Editing a minibinder against ENY2

The starting design is a 64-residue minibinder with two helices, set against the transcription and mRNA export factor ENY2 from land plants. Nothing here is measured experimentally; all structures and binding effects are computational predictions.

Target sequence: MRPSINRPPTPEAEEDQEKEPTLQEIINIKLIESGEKERLKELLRERLTECGWRDEMKALCRAFTRKKGRNNVTVDDLVHVITPKGRASVPDSVKAELLQRIRTFLVSAAL

Starting binder sequence: MIINDKILKKFVRKIFNSAIPYPLALVVIYIYYELKEDSGKKGSKKDEKKLLKEILKKFFFLNE

This is the structural model for those sequences.
């Protein structure tokens, strides 16, 4: 019979076959499980409504519709018109508020 | 834990990318049905939900 010297090395492959989560993955899971991610999304949407962002997007679409003609406007046209402005028009104050909320959440979760 | 600005800004961007398509889609639907009012066409709630899903796919596709 073979000698015991052939025993396998300390098994690196005996782990659960699960990848170790990165710090970002751990944080994302905590945001989701706590419900904070959904609260942040709702906060963002509320702030956008309050600052007139939604009304600005409507005005952009209406201006485009007048230029192109009502019978020539498709859903795809409207999506392409407002996508760059929708992202660019988010106020820095809203971004800062979200950043602060995430920082506060992470500090409390890391304790 | 060492949480720097790069990580925080990444999560802010992820929140924007997941949150913005829905209100944009509502604007698109609002304008689209405003246009269809002249044609006499009327959408049901079921048709509106189907259109919303299609619009959200477009926004998420463009988000890549």
């Amino acid at each position: 019979m073979r000698p015991s010297i052939n025993r396998p090395p300390t098994p690196e492959a005996e782990e659960d076959q699960e990848k170790e989560p990165t710090l970002q993955e751990i944080i994302n899971i905590k945001l989701i499980e706590s419900g904070e991610k959904e609260r942040l999304k709702e906060l963002l949407r509320e702030r956008l409504t309050e600052c007139g962002w939604r009304d600005e997007m409507k005005a952009l679409c209406r201006a485009f519709t007048r230029k192109k003609g009502r019978n020539n406007v498709t859903v795809d046209d409207l999506v392409h018109v407002i996508t760059p402005k929708g992202r660019a028009s988010v106020p820095d104050s809203v971004k800062a508020e979200l950043l602060q909320r995430i920082r506060t959440f992470l500090v409390s979760a890391a304790l | 834990m060492i949480i720097n600005d790069k990580i925080l800004k990444k999560f802010v961007r992820k929140i924007f990318n997941s949150a913005i398509p829905y209100p944009l889609a509502l604007v698109v639907i609002y304008i689209y049905y405003e246009l269809k009012e002249d044609s006499g066409k009327k959408g049901s709630k079921k048709d509106e939900k189907k259109l919303l899903k299609e619009i959200l796919k477009k926004f998420f596709f463009l988000n890549e």

The binder's long first helix supplies most of the interface. Its early turns meet target Leu98, Leu99 and Ile102, its middle crosses target Trp53, Met57 and Ile82, and its far end forms salt bridges with target Arg62 and Arg70. The second helix rests against target Val75, Val79 and Thr83. Each trial edits the working design, meaning the best binder so far, and is compared with it.

1. The edit is leucine 35 to isoleucine, late in the first helix. The leucine touches target Thr65, Arg70 and Val73, with a backbone hydrogen bond to Arg70. The edit leaves an equally good binder in the prediction. Ile35 loses the hydrogen bond but keeps the same neighbours, so similar nonpolar bulk seems sufficient. Leu35 stays.

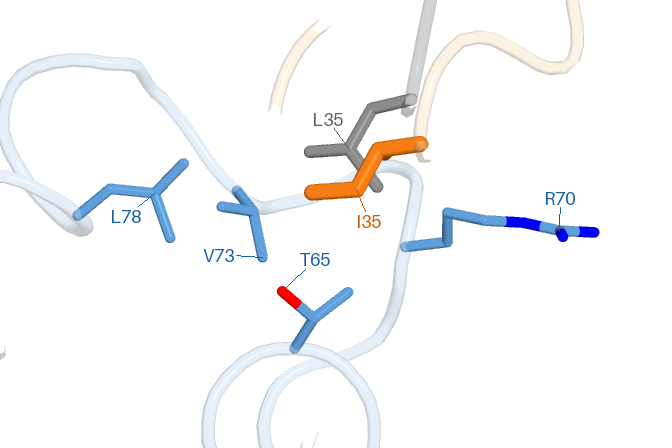
Binder leucine 35 (gray) to isoleucine (orange), with target Thr65, Arg70, Val73 and Leu78 in blue. In every panel, a dashed line is a polar contact in that particular model; the text goes by what most predictions agree on, which may be fewer bonds.

2. Midway along the first helix, the edit is leucine 24 to glycine. The leucine lies against target Trp53, Met57 and Ile82. Our model estimates that binding hardly changes. Gly24 only grazes Trp53 and Ile82, and the contacts do not explain why losing the side chain costs so little. The edit is not kept.

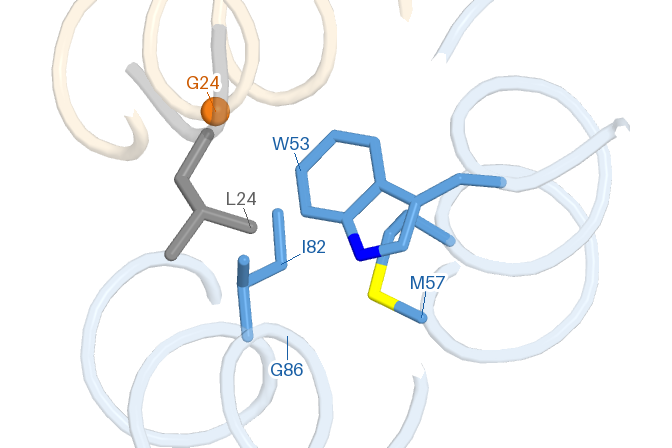
Leucine 24 to glycine, beside target Trp53, Met57, Ile82 and Gly86.

3. Leucine 62 to methionine alters a second-helix residue resting on target His80 and Thr83. With this edit, the binder is predicted to hold the target about as tightly as the working design. Met62 meets the same residues, probably because it offers a comparable hydrophobic surface. Leu62 stays.

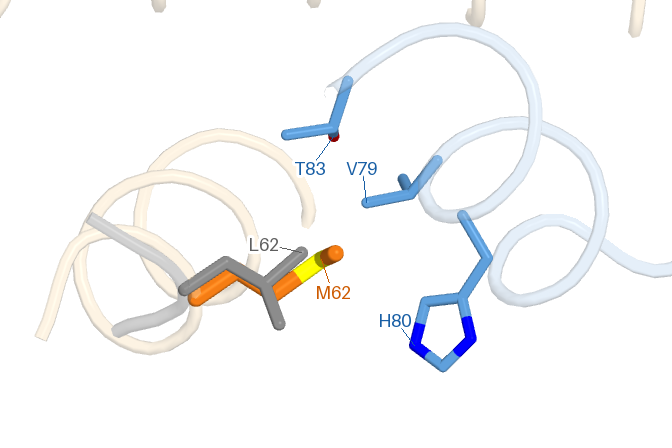
Leucine 62 to methionine, with target Val79, His80 and Thr83.

4. The edit is leucine 8 to glutamine, early in the first helix, where the leucine contacts target Leu99, Ile102 and Arg103. Swap in glutamine and modelled binding ends up much the same. The polar Gln8 retains only Arg103, while binder Val12 picks up target Ile102, which may offset the loss. The working design is unchanged.

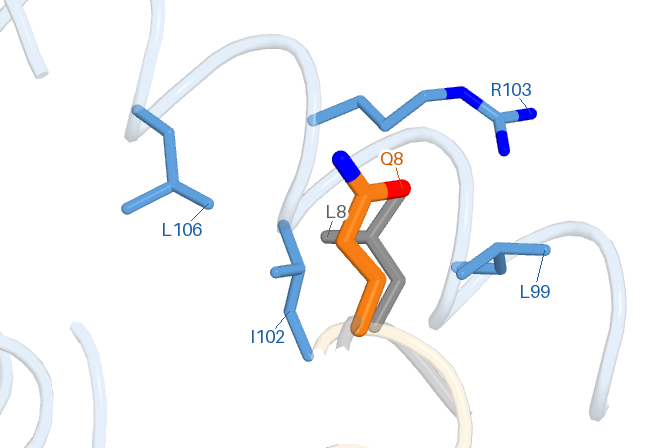
Leucine 8 to glutamine, near target Leu99, Ile102, Arg103 and Leu106.

5. Glutamate 34 to isoleucine replaces a first-helix residue that has a salt bridge to target Arg62 and a backbone hydrogen bond to target Arg70. The edit leaves predicted affinity about level. Ile34 makes neither bond and merely brushes Arg70. Perhaps these bonds add little because water competes for the same groups. Glu34 stays.

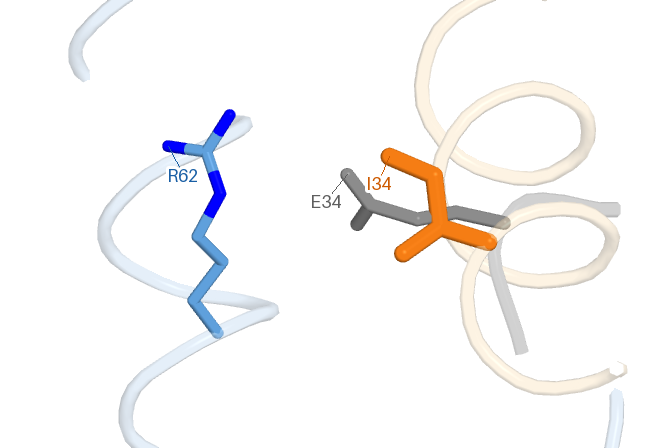
Glutamate 34 to isoleucine, with target Arg62.

6. This trial combines phenylalanine 11 to alanine, serine 18 to alanine and proline 23 to glycine, all in the first helix. Phe11 contacts target Gln24, Ile27, Asn28 and Leu31; Ser18 skims target Lys37, Lys41 and Arg45; Pro23 meets target Arg45 and Trp53. Our model estimates no real change in binding. Ala11 now touches target Ile102, Ala18 settles against Lys41, and Gly23 scarcely reaches Trp53. Gains and losses could be cancelling, and none of the edits is kept.

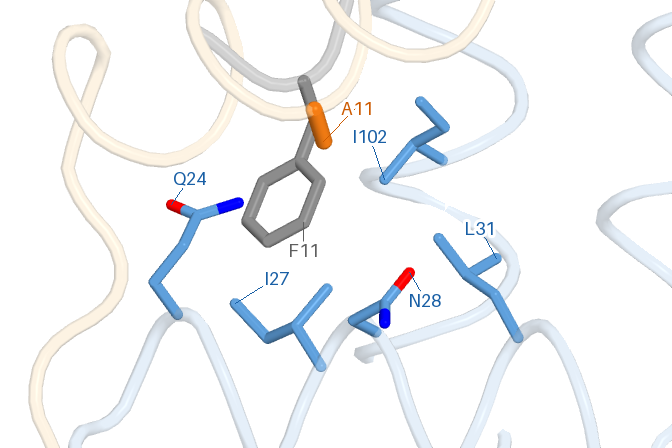
Phenylalanine 11 to alanine, among target Gln24, Ile27, Asn28, Leu31 and Ile102.

7. The edit is valine 12 to phenylalanine, where the first helix faces target Leu98 and Leu99. With this edit, the binder is predicted to bind more tightly. Phe12 keeps both leucines and adds target Lys95 and Ile102, although binder Phe16 gives up Lys95 and Leu98. The larger ring probably fills this mostly hydrophobic patch more completely than valine can. Phe12 enters the working design.

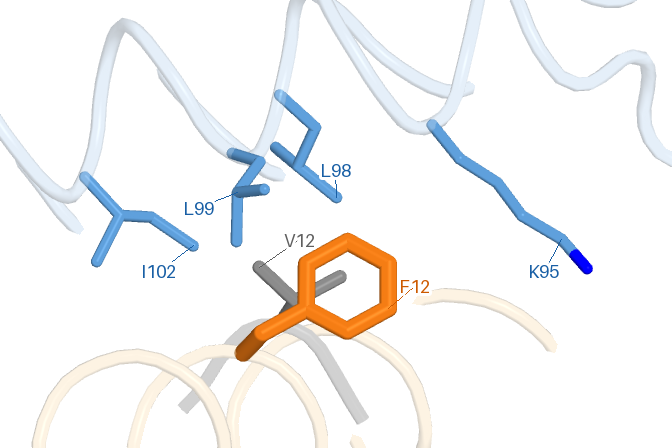
Valine 12 to phenylalanine, with target Lys95, Leu98, Leu99 and Ile102.

8. Methionine 1 to leucine alters the binder's opening loop, where the methionine now touches target Leu23, Ile27 and Ala110. Swap in leucine and computed binding ends up about where it was. Leu1 has only a glancing contact with Ala110, suggesting that packing at this chain end matters little. Met1 stays.

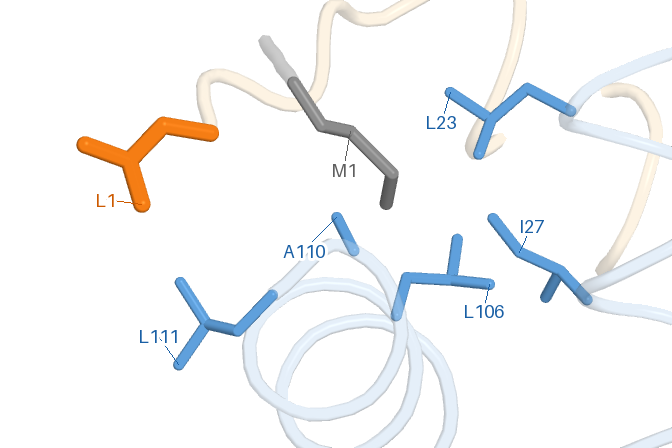
Methionine 1 to leucine, near target Leu23, Ile27, Leu106, Ala110 and Leu111.

9. The edit is leucine 62 to serine, at a second-helix position that currently leans on target Thr83. It leaves a binder predicted to be about as good. The small, polar Ser62 makes no lasting contact with the target. Together with the methionine result, this suggests a peripheral position. The edit is not kept.

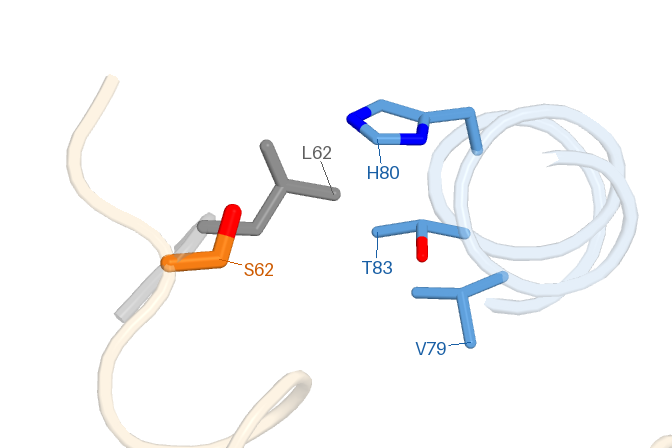
Leucine 62 to serine, with target Val79, His80 and Thr83.

10. The edits are valine 27 to leucine, isoleucine 31 to glutamine and phenylalanine 59 to methionine. In the first helix, Val27 touches target Met57, Lys58 and Ile82, and Ile31 touches target Lys58, Cys61, Arg62 and Leu78. In the second, Phe59 covers target Val79 and Ile82. Our model estimates that binding is essentially unchanged. Leu27 adds target Arg54, Met59 keeps only Val79, and Gln31 trades Lys58 for a hydrogen bond to target Thr65, which may help accommodate its polar amide. None is carried forward.

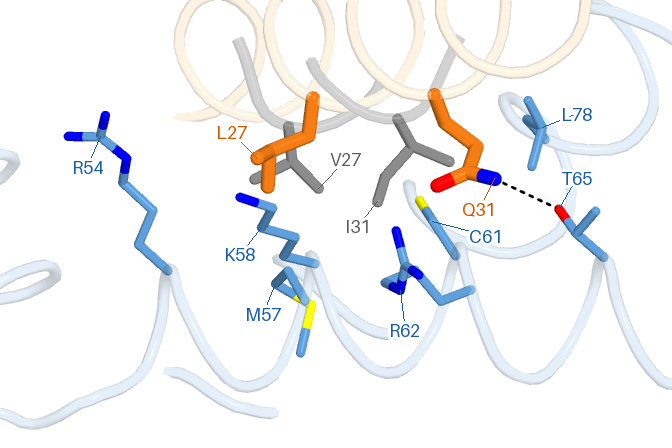
Valine 27 to leucine and isoleucine 31 to glutamine, with target Arg54, Met57, Lys58, Cys61, Arg62, Thr65 and Leu78.

11. Isoleucine 31 to aspartate changes the side chain seated among target Lys58, Cys61, Arg62 and Leu78. The edit leaves a much weaker binder in the prediction. Asp31 retains only Cys61 and forms no salt bridge with the nearby basic residues. Since glutamine is tolerated in trial 10, albeit alongside other edits, the likely problem is a short side chain that loses packing and places an unpaired charge in the interface. Ile31 stays.

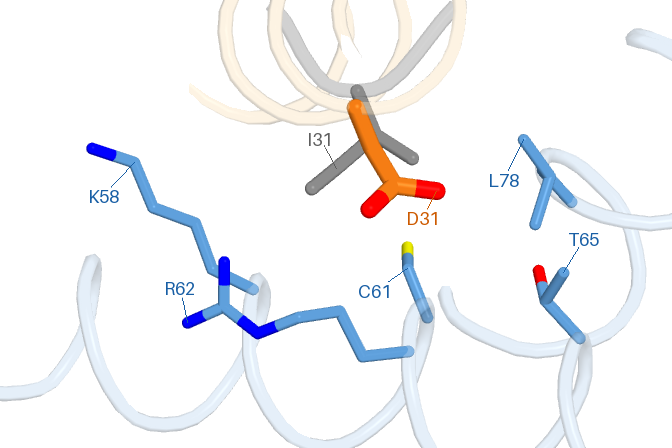
Isoleucine 31 to aspartate, among target Lys58, Cys61, Arg62, Thr65 and Leu78.

12. The edit is leucine 8 to valine, shortening a residue that lies against target Leu99, Ile102 and Arg103. Swap in valine and the binder ends up with about the same predicted affinity. Val8 holds Leu99 and Arg103 but not Ile102. As with glutamine, reaching Ile102 from here appears dispensable. Leu8 stays.

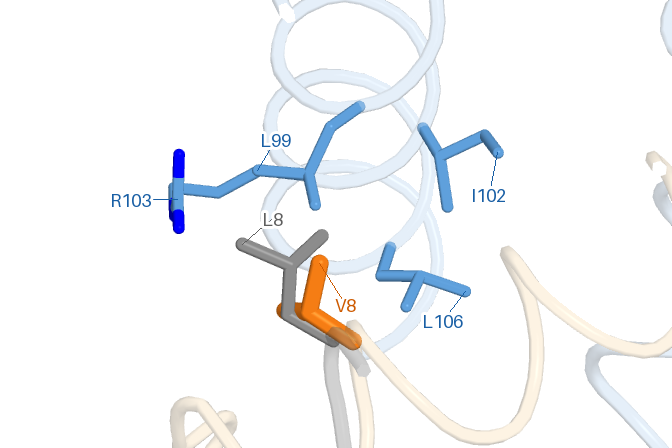
Leucine 8 to valine, near target Leu99, Ile102, Arg103 and Leu106.

13. This trial joins leucine 8 to phenylalanine, valine 28 to isoleucine and leucine 62 to isoleucine. Leu8 meets target Leu99, Ile102 and Arg103; Val28, further along the same helix, meets target Leu78 and Val79; Leu62 meets target Thr83. Our model estimates that the combination diminishes binding. Phe8 exchanges Leu99 for target Leu106, Ile28 adds target Ile82, and Ile62 has no stable contact. Binder Phe11 loses Leu106, so the new ring may be displacing its neighbours, though no single edit can be blamed. All are dropped.

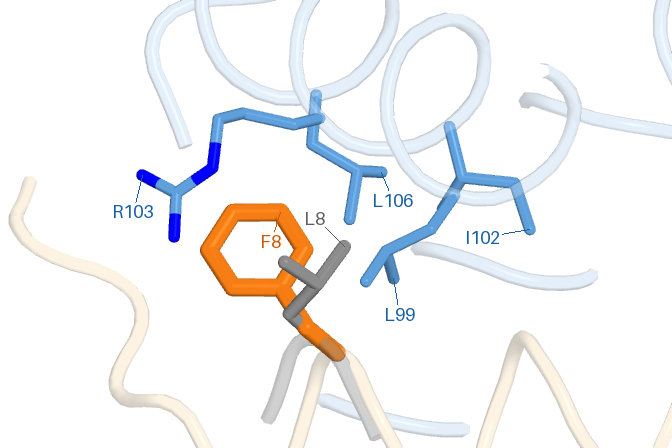
Leucine 8 to phenylalanine, with target Leu99, Ile102, Arg103 and Leu106.

14. The edits are alanine 19 to valine, leucine 26 to glutamate and tyrosine 30 to glutamate, along the first helix. Ala19 touches target Lys41, Leu26 grazes target Arg45, and Tyr30 rests on target Lys58. With these edits, the binder is predicted to hold the target more tightly. Val19 extends to target Lys37 and Leu44. Glu26 forms salt bridges with target Arg45 and Arg54, and Glu30 with Arg54 and Lys58. Both charge pairing along this basic stretch and fuller packing plausibly help, but their shares cannot be separated. All three enter the working design.

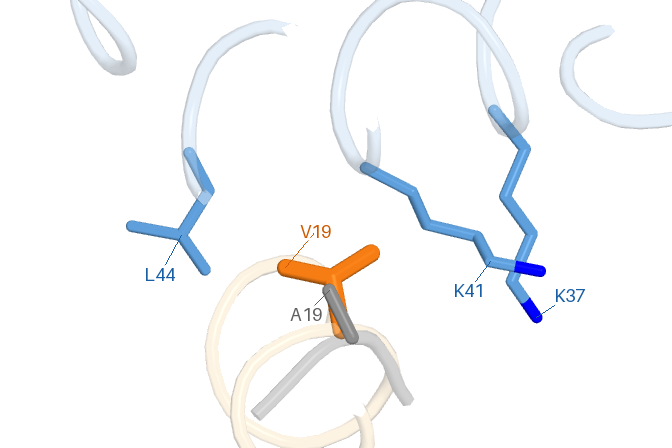
Alanine 19 to valine, with target Lys37, Lys41 and Leu44.

15. The edit is proline 23 to glycine, this time alone. The proline now nestles against target Leu44, Leu48 and Trp53. Swap in glycine and the binder ends up weaker in the model. Gly23 only skims target Trp53 and Arg54. The same edit is tolerated in trial 6, perhaps because the proline has a less hydrophobic seat in the starting design, or because the accompanying edits mask its cost. Pro23 stays.

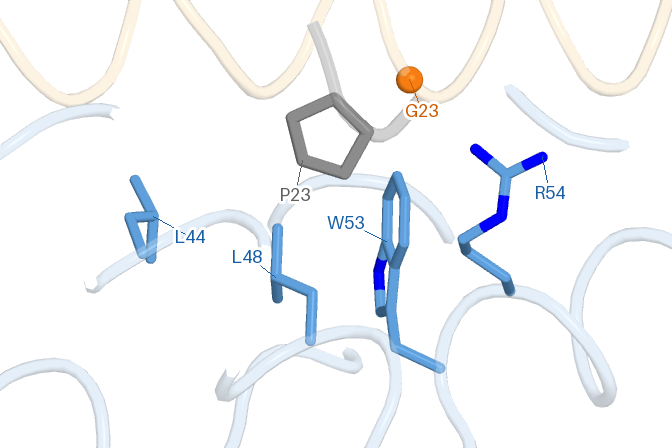
Proline 23 to glycine, beside target Leu44, Leu48, Trp53 and Arg54.

16. The edits are isoleucine 3 to tryptophan, leucine 8 to tyrosine and proline 23 to lysine. Ile3, in the opening loop, touches target Leu106 and Val107; Leu8 touches target Leu99 and Arg103; Pro23 touches target Leu44, Leu48 and Trp53. Together the edits leave a binder predicted to be far weaker. Trp3 meets target Ile27 and Leu106, Tyr8 meets Arg103 and Leu106, and Lys23 keeps only Trp53. Binder Phe12 also loses target Ile102. Crowding by the rings and a charge in a nonpolar site are both possible causes. None is kept.

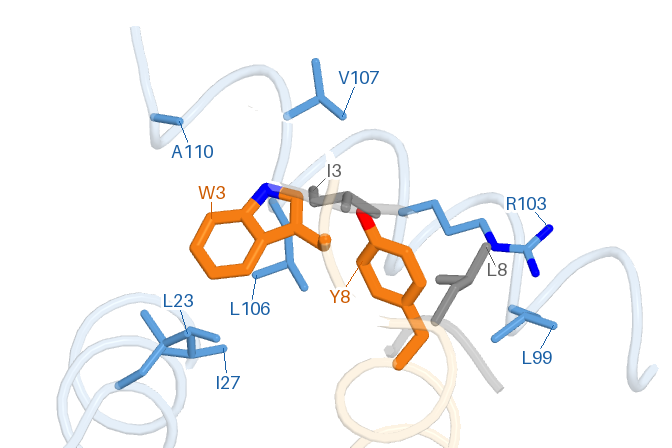
Leucine 8 to tyrosine and isoleucine 3 to tryptophan, with target Leu23, Ile27, Leu99, Arg103, Leu106, Val107 and Ala110.

The best design overall is the working design from trial 14, carrying valine 12 to phenylalanine, alanine 19 to valine, leucine 26 to glutamate and tyrosine 30 to glutamate. It is predicted to bind far better than the start, and its interface is modelled with confidence.

Final binder sequence: MIINDKILKKFFRKIFNSVIPYPLAEVVIEIYYELKEDSGKKGSKKDEKKLLKEILKKFFFLNE

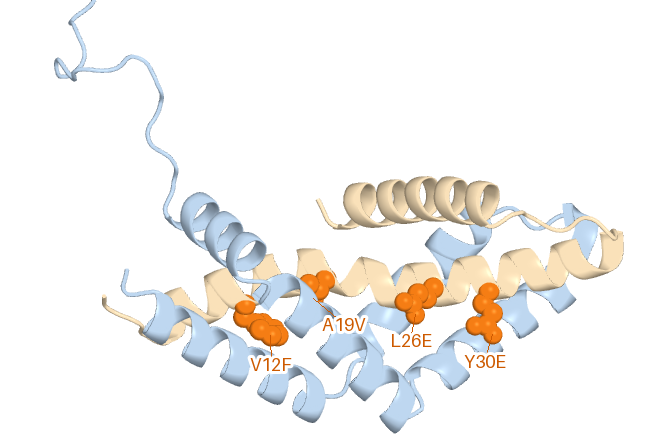
The final complex, with the target in pale blue, the binder in pale orange and side chains that differ from the start as orange spheres.

Against ENY2, the predictions favor a long helix that combines hydrophobic packing with well-placed acidic residues. On the binder, that means a large aromatic at position 12 for the patch around target Leu98, Leu99 and Ile102, and a compact nonpolar proline at 23 against target Leu44, Leu48 and Trp53. Position 31 suits an uncharged side chain long enough to reach target Arg62 and Leu78. Valine at 19 and glutamates at 26 and 30 are favored as a set, with the acids facing target Arg45, Arg54 and Lys58.

Binder positions 1, 24, 34, 35 and 62 accept the single edits tried with little predicted effect, and position 8 accepts glutamine or valine. The predictions argue against aspartate at 31, and against glycine at 23 once the proline sits among the target's leucines. Aromatics at 3 or 8 and lysine at 23 also deserve caution, though the evidence against them comes only from combined edits.